# Mutations in a nanobody directed at an IDEAL domain-containing protein

The target was an IDEAL domain-containing protein from Exiguobacterium, possibly a single domain of it. Its site spanned helices and loops, mixing methionines and leucines with acidic side chains.

Target sequence: MTERKQRFLRRILTYYTLKRRESKWIIDYWLRNDSKLEQVHFVQNAMFAPKAMIITTYGFDADPFLFKKGEVKTTDPEKAYHDIRLTDEPLYIELNFQGMMMDDEYLSLLEENPFRPEVAVEPKLADAAMNFIAATVNRQEEERLVRLIDEALDARDKHRFQSLSDELRIIRSQL

Starting nanobody (VHH) sequence: DVQLQASGGGSVQAGGSLRLSCVASQNILTIIAMGWYRQVPGSQRERVALIFRTRLYYAGSVEGRFTISRDNAKNSIYLQMNNLKPEDSAVYYCRAFKGGGYWGQGTQVTVSS

Predicted structure:
């Protein structure tokens, strides 16, 4: 596991540029310290975790850097670097980079975020919250698919039209 | 750990259709992403299609011909393969991503001219 994290992070530093240059100090530190890197967990929605970090590369529209420890937050990677060196705690990181959903190595490193709010709520209330979140996400995806279907019709591309229509059917079945 | 069982492979003439199925051992709503991959002898496995939450991704070589879908009640994903070509012949694998990447056993698809 740590070796896979190292390979992935080296590839990120090779092919991407971090929006905050100083965030490289943190990644370089992890690459030199296996025990620390083993405590780093790649997740989505890291800010739900009690100790969390966001690192973002150019080409992705998200916060350049954010570090949270309990109720304390900072946008300064240097302060985060000093804390990480001095503590031995699980750290949950949201790494944002262009093409991440097409990156099998990253997908294999992703873990479930145990701090997601839907876990600790009454079943009926959790279902309602999940339906609202799913409907919002699916509505945005539905709008994207409708635009692409219109483009396929304008181009008279029957195969693309059929493929996009099938995707739309899936999204609408989840609303 | 996620266990996956793929099925539905077989032989078909060019222009034909096949539908692959993959059943997961866990609730697929808790799985980060699932997809279909294929491999010809002597080559690395290539991703054909992926479902990530509600987003769908396809390899360029199959776009417009293949459709990935999900049935949450059956803990299954599917690959509908239409207008099959001889170059689609391969062993097809499903994969699930949940704190690691897990592979199903392959199912052979053979498309004859």

All structures and effects on binding were a prediction model's presumably sensible estimates, and none was measured. Residues were numbered sequentially along each chain, without an antibody numbering scheme.

In the starting model, the binder's Tyr37, Arg47 and Arg95 surrounded target Asp104, the tyrosine with a hydrogen bond and the arginines with salt bridges. Among the binder's recognition loops, CDR1 lay against target Leu110 and Glu111, CDR2 covered target Met101, Met102 and Leu107, and CDR3 paired with the target backbone at Ser108 and Leu110.

Variant 1. I32R/R55S replaced binder Ile32, which rested on target Leu110 and Glu111, and binder Arg55, which grazed target Glu141. The pair was predicted to be strongly deleterious relative to the starting design, the initial incumbent. No reliable pose emerged. A long, charged arginine may have fitted poorly beside target Leu110 despite the nearby glutamate, although neither mutation was isolated.

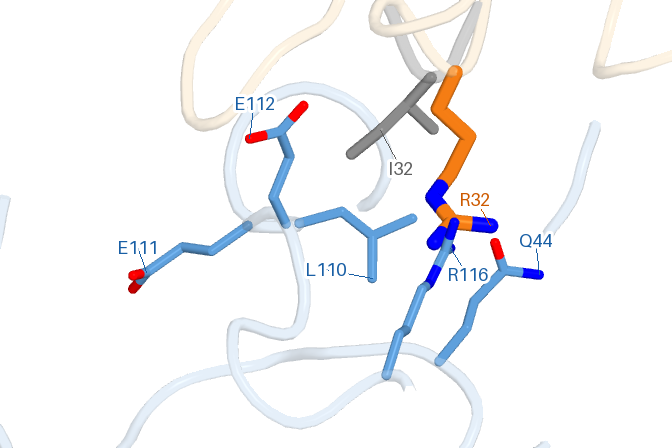
I32R is overlaid on the earlier pose, with the old side chain gray, the new one orange, and target residues including Leu110 and Glu111 blue. In every panel, a dashed line is a polar contact in that particular model; some don't hold up in repeat predictions, and the text doesn't count them.

Variant 2. G101F added an aromatic ring at a CDR3 glycine that only brushed target Ser108. This mutation was predicted to be strongly deleterious. The binder could not be placed with confidence, suggesting that the position lacked room for a large side chain or needed glycine's backbone freedom.

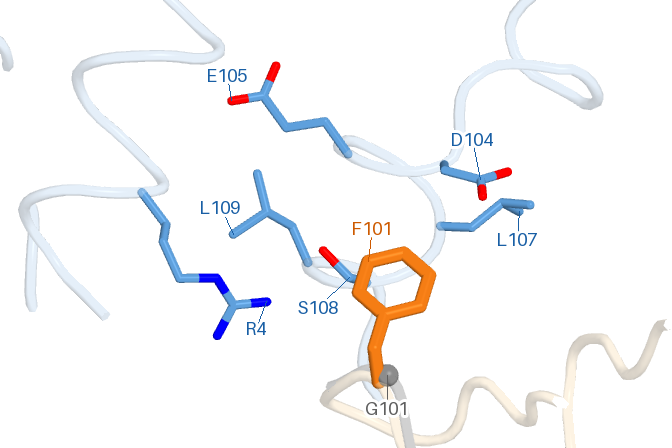
G101F is overlaid on the earlier pose near target Asp104, Glu105 and Ser108.

Variant 3. In F97L/G100T, the binder gave up Phe97, which lay across target Asp104, Leu107 and Ser108, and Gly100, whose backbone bonded to that of target Ser108. The predicted effect was strongly deleterious, and no dependable complex remained. Loss of the broad ring, strain from a branched residue in the loop, or both could have been responsible.

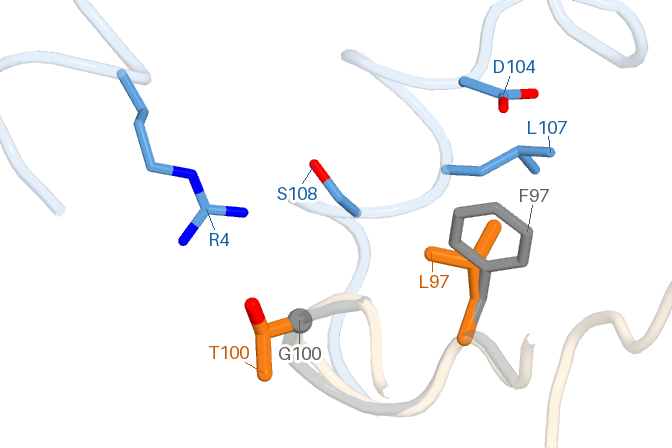
F97L/G100T is overlaid on the earlier pose beside target Asp104, Leu107 and Ser108.

Variant 4. Y57I/F97D removed the same phenylalanine together with binder Tyr57, which leaned on target Met102. The combination was predicted to be strongly deleterious. Its pose was uncertain, but an aspartate would plausibly have been repelled by target Asp104 and offered little nonpolar surface to target Leu107.

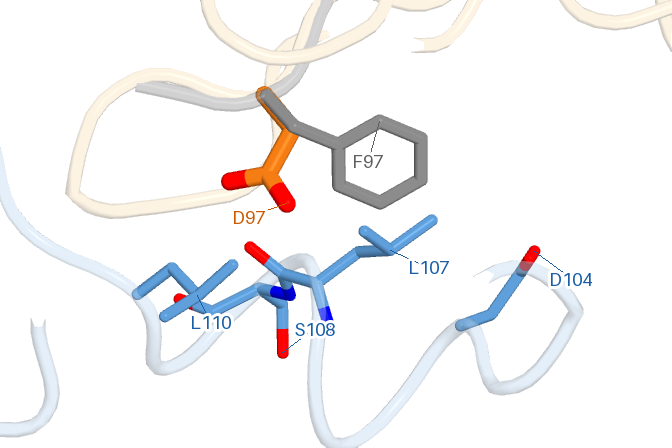
F97D is overlaid on the earlier pose beside target Asp104, Leu107 and Ser108.

Variant 5. L50I/G100P altered binder Leu50, in marginal contact with target Met101 and Leu107, and the glycine bonded to target Ser108. A deleterious effect was predicted, with no trustworthy pose. Proline lacks an amide hydrogen and restricts the backbone, so it may have disrupted the CDR3 pairing, though L50I could also have contributed.

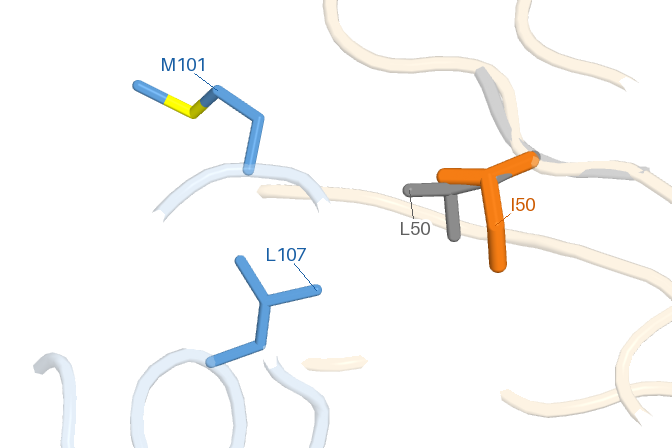
L50I is overlaid on the earlier pose near target Met101 and Leu107.

Variant 6. T54S/G99N changed binder Thr54, which sat against target Ile171, and binder Gly99, which shared a backbone hydrogen bond with target Leu110. The pair was predicted to be beneficial, and this variant became the incumbent. In a shifted pose, binder Ser54 had no stable partner, binder Asn99 lightly touched target Met1, Ser108, Leu110 and Glu111, and binder Ile32 reached target Glu112. These contacts did not clearly explain the gain.

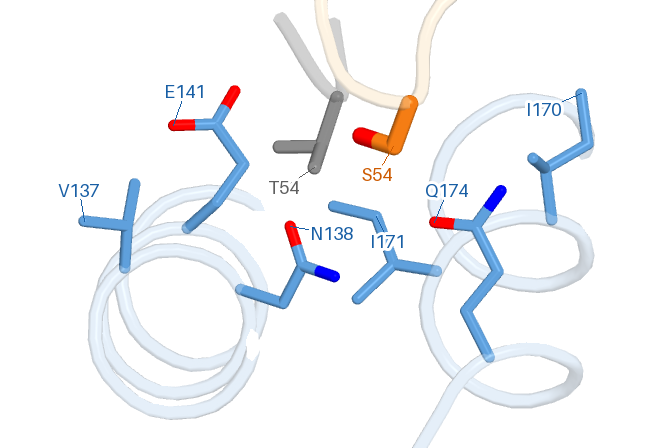
T54S is shown with target Ile170, Ile171 and Gln174.

Variant 7. L56I moved the branch point of a CDR2 leucine that had no persistent target contact. It was predicted to be neutral and was not retained. The isoleucine met target Gln174, but that added contact apparently contributed little.

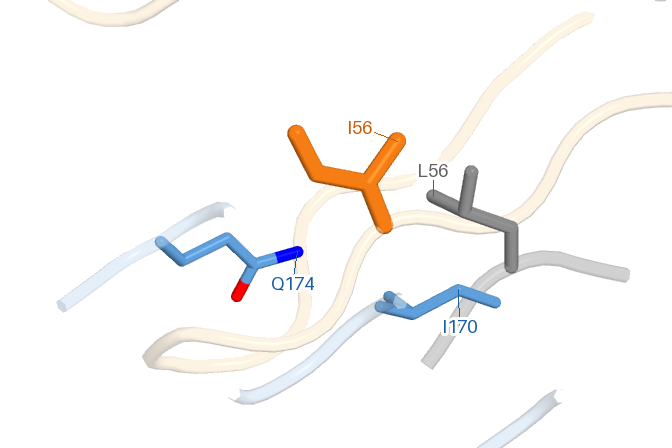
L56I is shown with target Ile170 and Gln174.

Variant 8. R55L/G100S replaced binder Arg55, by now salt-bridged to target Glu167 near target Arg144, and the glycine paired with target Ser108. Together the mutations were predicted to be deleterious. The pose moved, with the leucine on target Met101 and the serine keeping the backbone bond. Binder Arg47 lost a hydrogen bond to the target Met101 backbone, and binder Leu50 left target Leu107. These losses and the missing salt bridge may have outweighed contacts gained elsewhere.

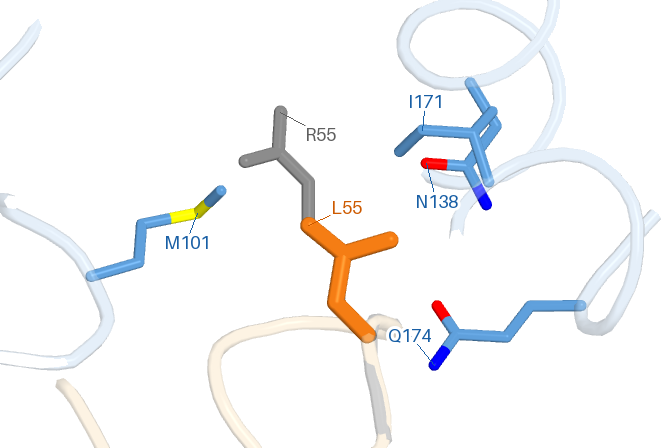
R55L is shown near target Met101, with the old binder overlaid on the new pose.

Variant 9. N99D/G100D put acids in place of binder Asn99, which skimmed target Met1, Ser108, Leu110 and Glu111, and binder Gly100, bonded to target Ser108. The change was predicted to be deleterious. In the altered pose, both aspartates made backbone bonds, and binder Asp100 formed a salt bridge with target Arg4. However, binder Asp99 lay close to target Glu111, where repulsion may have offset those interactions.

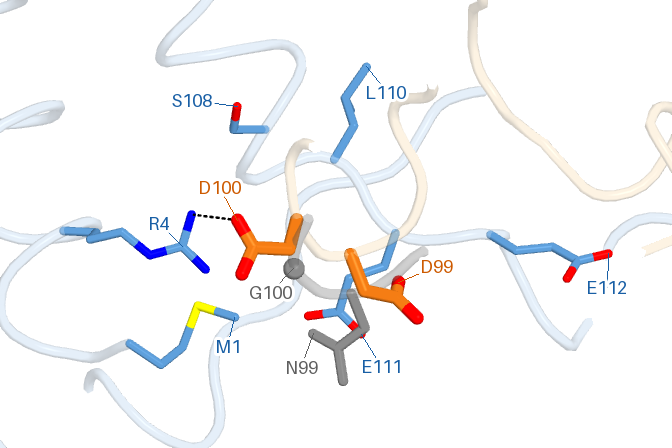
N99D/G100D is shown with target Arg4, Ser108, Leu110 and Glu111.

Variant 10. L29S/Y57F exchanged binder Leu29, at the fringe of target Glu112, and removed the hydroxyl from binder Tyr57, which contacted target Met101. The predicted effect was neutral, leaving the incumbent in place. The pose shifted and the serine found no lasting partner, while the phenylalanine stayed on the methionine, suggesting that the ring sufficed for this contact.

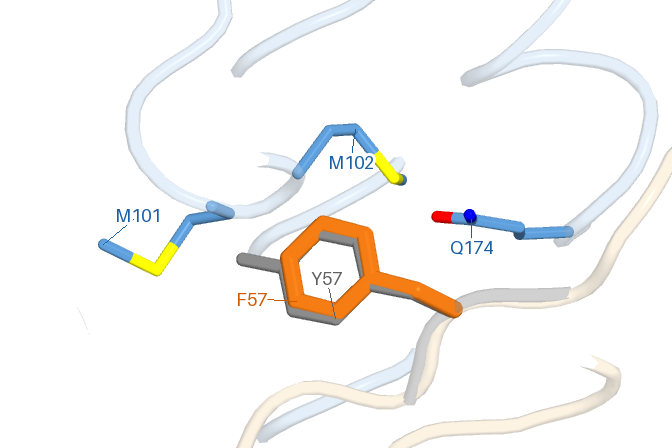
Y57F is shown near target Met101 and Met102, with the old binder overlaid on the new pose.

Variant 11. G101R introduced a positive charge at the CDR3 glycine that grazed target Ser108. It was predicted to be strongly deleterious, and the model gave no credible pose. Because an aromatic and a charged residue had each been poorly tolerated here as single mutations, bulk or backbone geometry was the likelier cause.

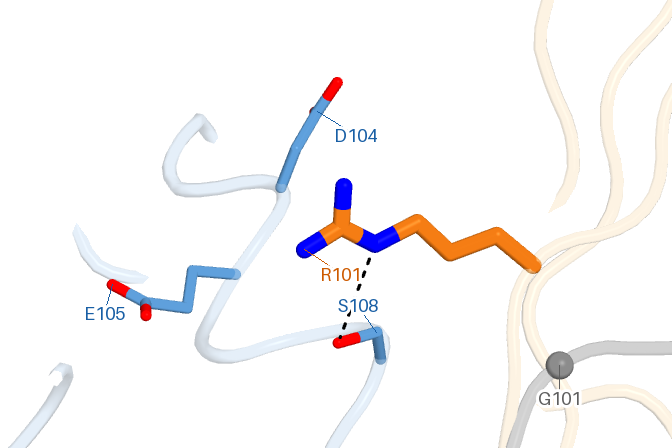
G101R is shown with target Asp104, Glu105 and Ser108.

Variant 12. F52L/R53G shortened two CDR2 residues: Phe52, which lay against target Gln44, Met101 and Leu110, and Arg53, which sat near the like charge of target Arg116. Predicted to be beneficial, both mutations passed into the new incumbent. The leucine retained target Gln44 and Met101, while the glycine brushed target Ile170 and Gln174. Binder Leu50 moved from target Leu107 to Met101, which binder Arg55 also reached, and binder Tyr57 gained target Met102. Relief of repulsion and closer packing around the methionines were both plausible explanations.

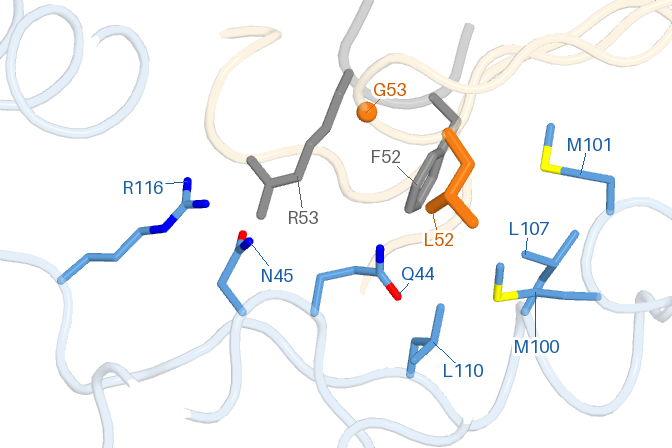
F52L/R53G is shown with target Gln44, Met101, Leu110 and Arg116.

Variant 13. I32V trimmed one carbon from the CDR1 isoleucine resting on target Leu110, Glu111 and Glu112. This single mutation was predicted to be beneficial and was carried forward. The valine kept target Leu110 and Glu111, and as the pose adjusted, binder Thr30 met target Glu112 and binder Leu50 regained target Leu107. A smaller nonpolar side chain probably let the neighboring surfaces settle together.

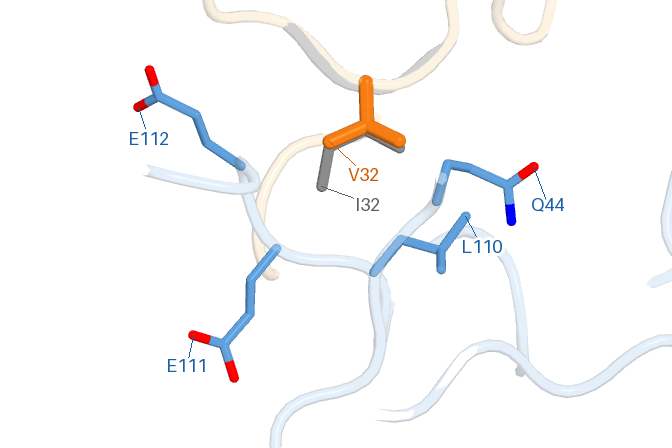
I32V is shown near target Leu110, Glu111 and Glu112, with the old binder overlaid on the new pose.

Variant 14. Y57F/N99Q changed binder Tyr57, on target Met101 and Met102, and lengthened binder Asn99, whose backbone now bonded to target Leu110. The outcome was predicted to be deleterious. The ring kept both methionines, whereas the glutamine lay against target Glu111 without the backbone bond, and binder Thr30 lost target Glu112. N99Q seemed the likelier cause, since Y57F had been part of a neutral pair, albeit in an earlier incumbent.

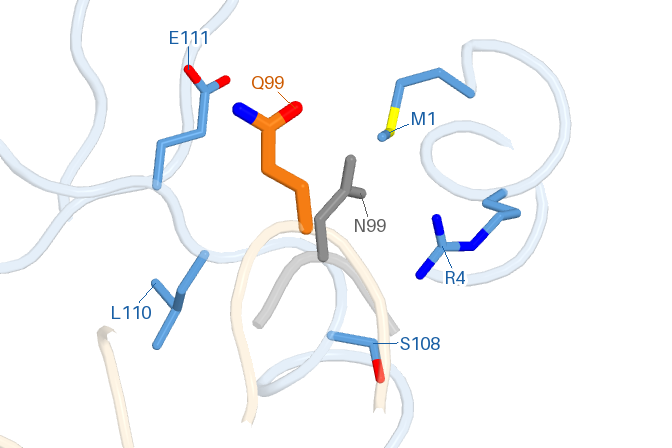
N99Q is shown with target Ser108, Leu110 and Glu111.

Variant 15. L52N/F97L replaced binder Leu52, against target Gln44 and Met101, and binder Phe97, across target Asp104, Leu107 and Ser108. A strongly deleterious effect was predicted. In a displaced pose, the asparagine hydrogen-bonded to the target Met101 backbone, but the new leucine no longer reached target Asp104, and CDR1 lost packing with target Glu111 and Glu112. The polar bond apparently could not compensate for the reduced packing.

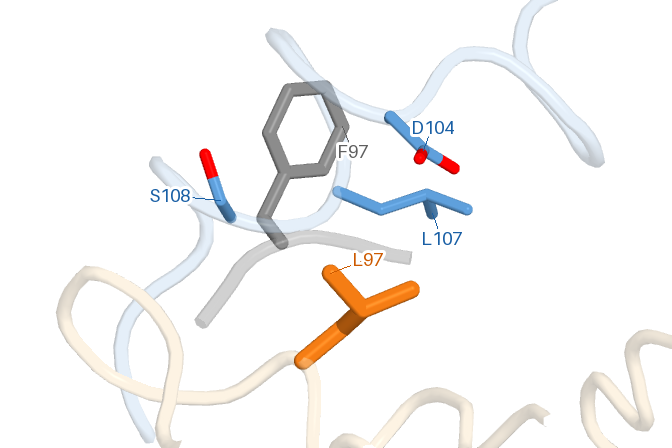
F97L is shown with target Asp104, Leu107 and Ser108.

Variant 16. Y57F/N99G altered the binder tyrosine on target Met101 and Met102 and returned binder Asn99, paired with the target Leu110 backbone, to glycine. This pair was predicted to be deleterious. The pose shifted, yet both positions kept their interactions, so the contacts offered no clear explanation. Read with variant 6, the result hinted that asparagine helped shape the loop, although its effect was never isolated.

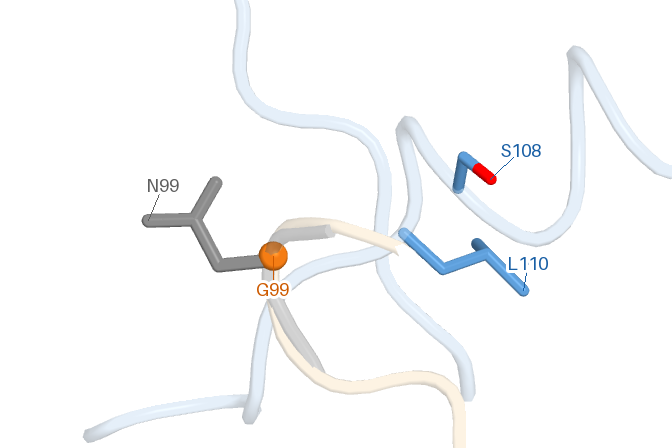
N99G is shown near target Ser108 and Leu110, with the old binder overlaid on the new pose.

Variant 17. L29F/L52E replaced binder Leu29, which touched target Val119 and hydrogen-bonded through its backbone to target Arg116, and binder Leu52, on target Gln44 and Met101. The mutations were predicted to be strongly deleterious, and no convincing pose was found. Burying a carboxylate beside the methionine may have been costly, though the added ring could have shared responsibility.

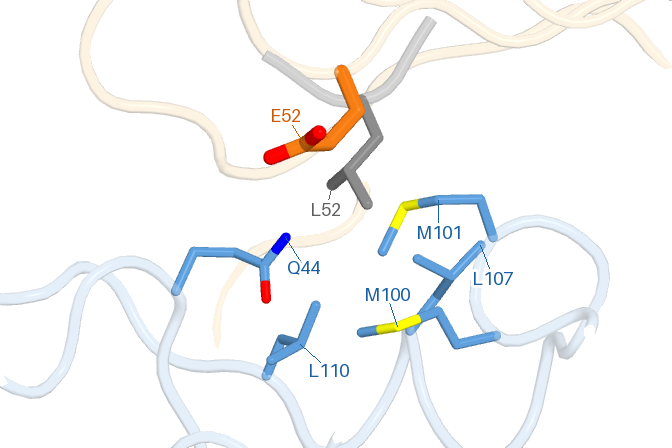
L52E is shown with target Gln44, Met101 and Leu107.

The best design overall was variant 13, which carried I32V/F52L/R53G/T54S/G99N. Together these mutations were predicted to be strongly beneficial relative to the start, and the interface was modelled with confidence.

Final sequence: DVQLQASGGGSVQAGGSLRLSCVASQNILTIVAMGWYRQVPGSQRERVALILGSRLYYAGSVEGRFTISRDNAKNSIYLQMNNLKPEDSAVYYCRAFKNGGYWGQGTQVTVSS

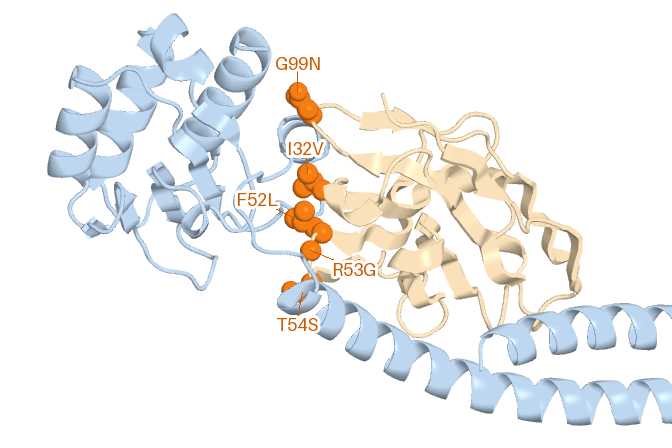
The final complex is shown with the target pale blue, the binder pale orange, and side chains differing from the start as orange spheres.

For this target, the predictions favored a binder centered on the target stretch from Met101 to Glu112. Binder Tyr37, Arg47 and Arg95, never mutated, supplied hydrogen bonding and positive charge around target Asp104. The preferred binder had an aromatic ring at position 97 over target Asp104, Leu107 and Ser108, leucines at 50 and 52 against target Met101, a ring at 57 on target Met101 and Met102, and a compact valine at 32 beside target Leu110. In CDR3, Asn99, Gly100 and Gly101 were favored, the first two pairing with the target backbone.

The predictions most directly disfavored large side chains at binder position 101. Less certainly, because the evidence came from paired mutations, they argued against polar or acidic residues at binder position 52, acids at 97 or 99, arginine at 32 or 53, and replacement of binder Phe97 or Gly100. Snug nonpolar packing, an undisturbed CDR3 backbone and separation of like charges were better guides to predicted binding than added polar contacts.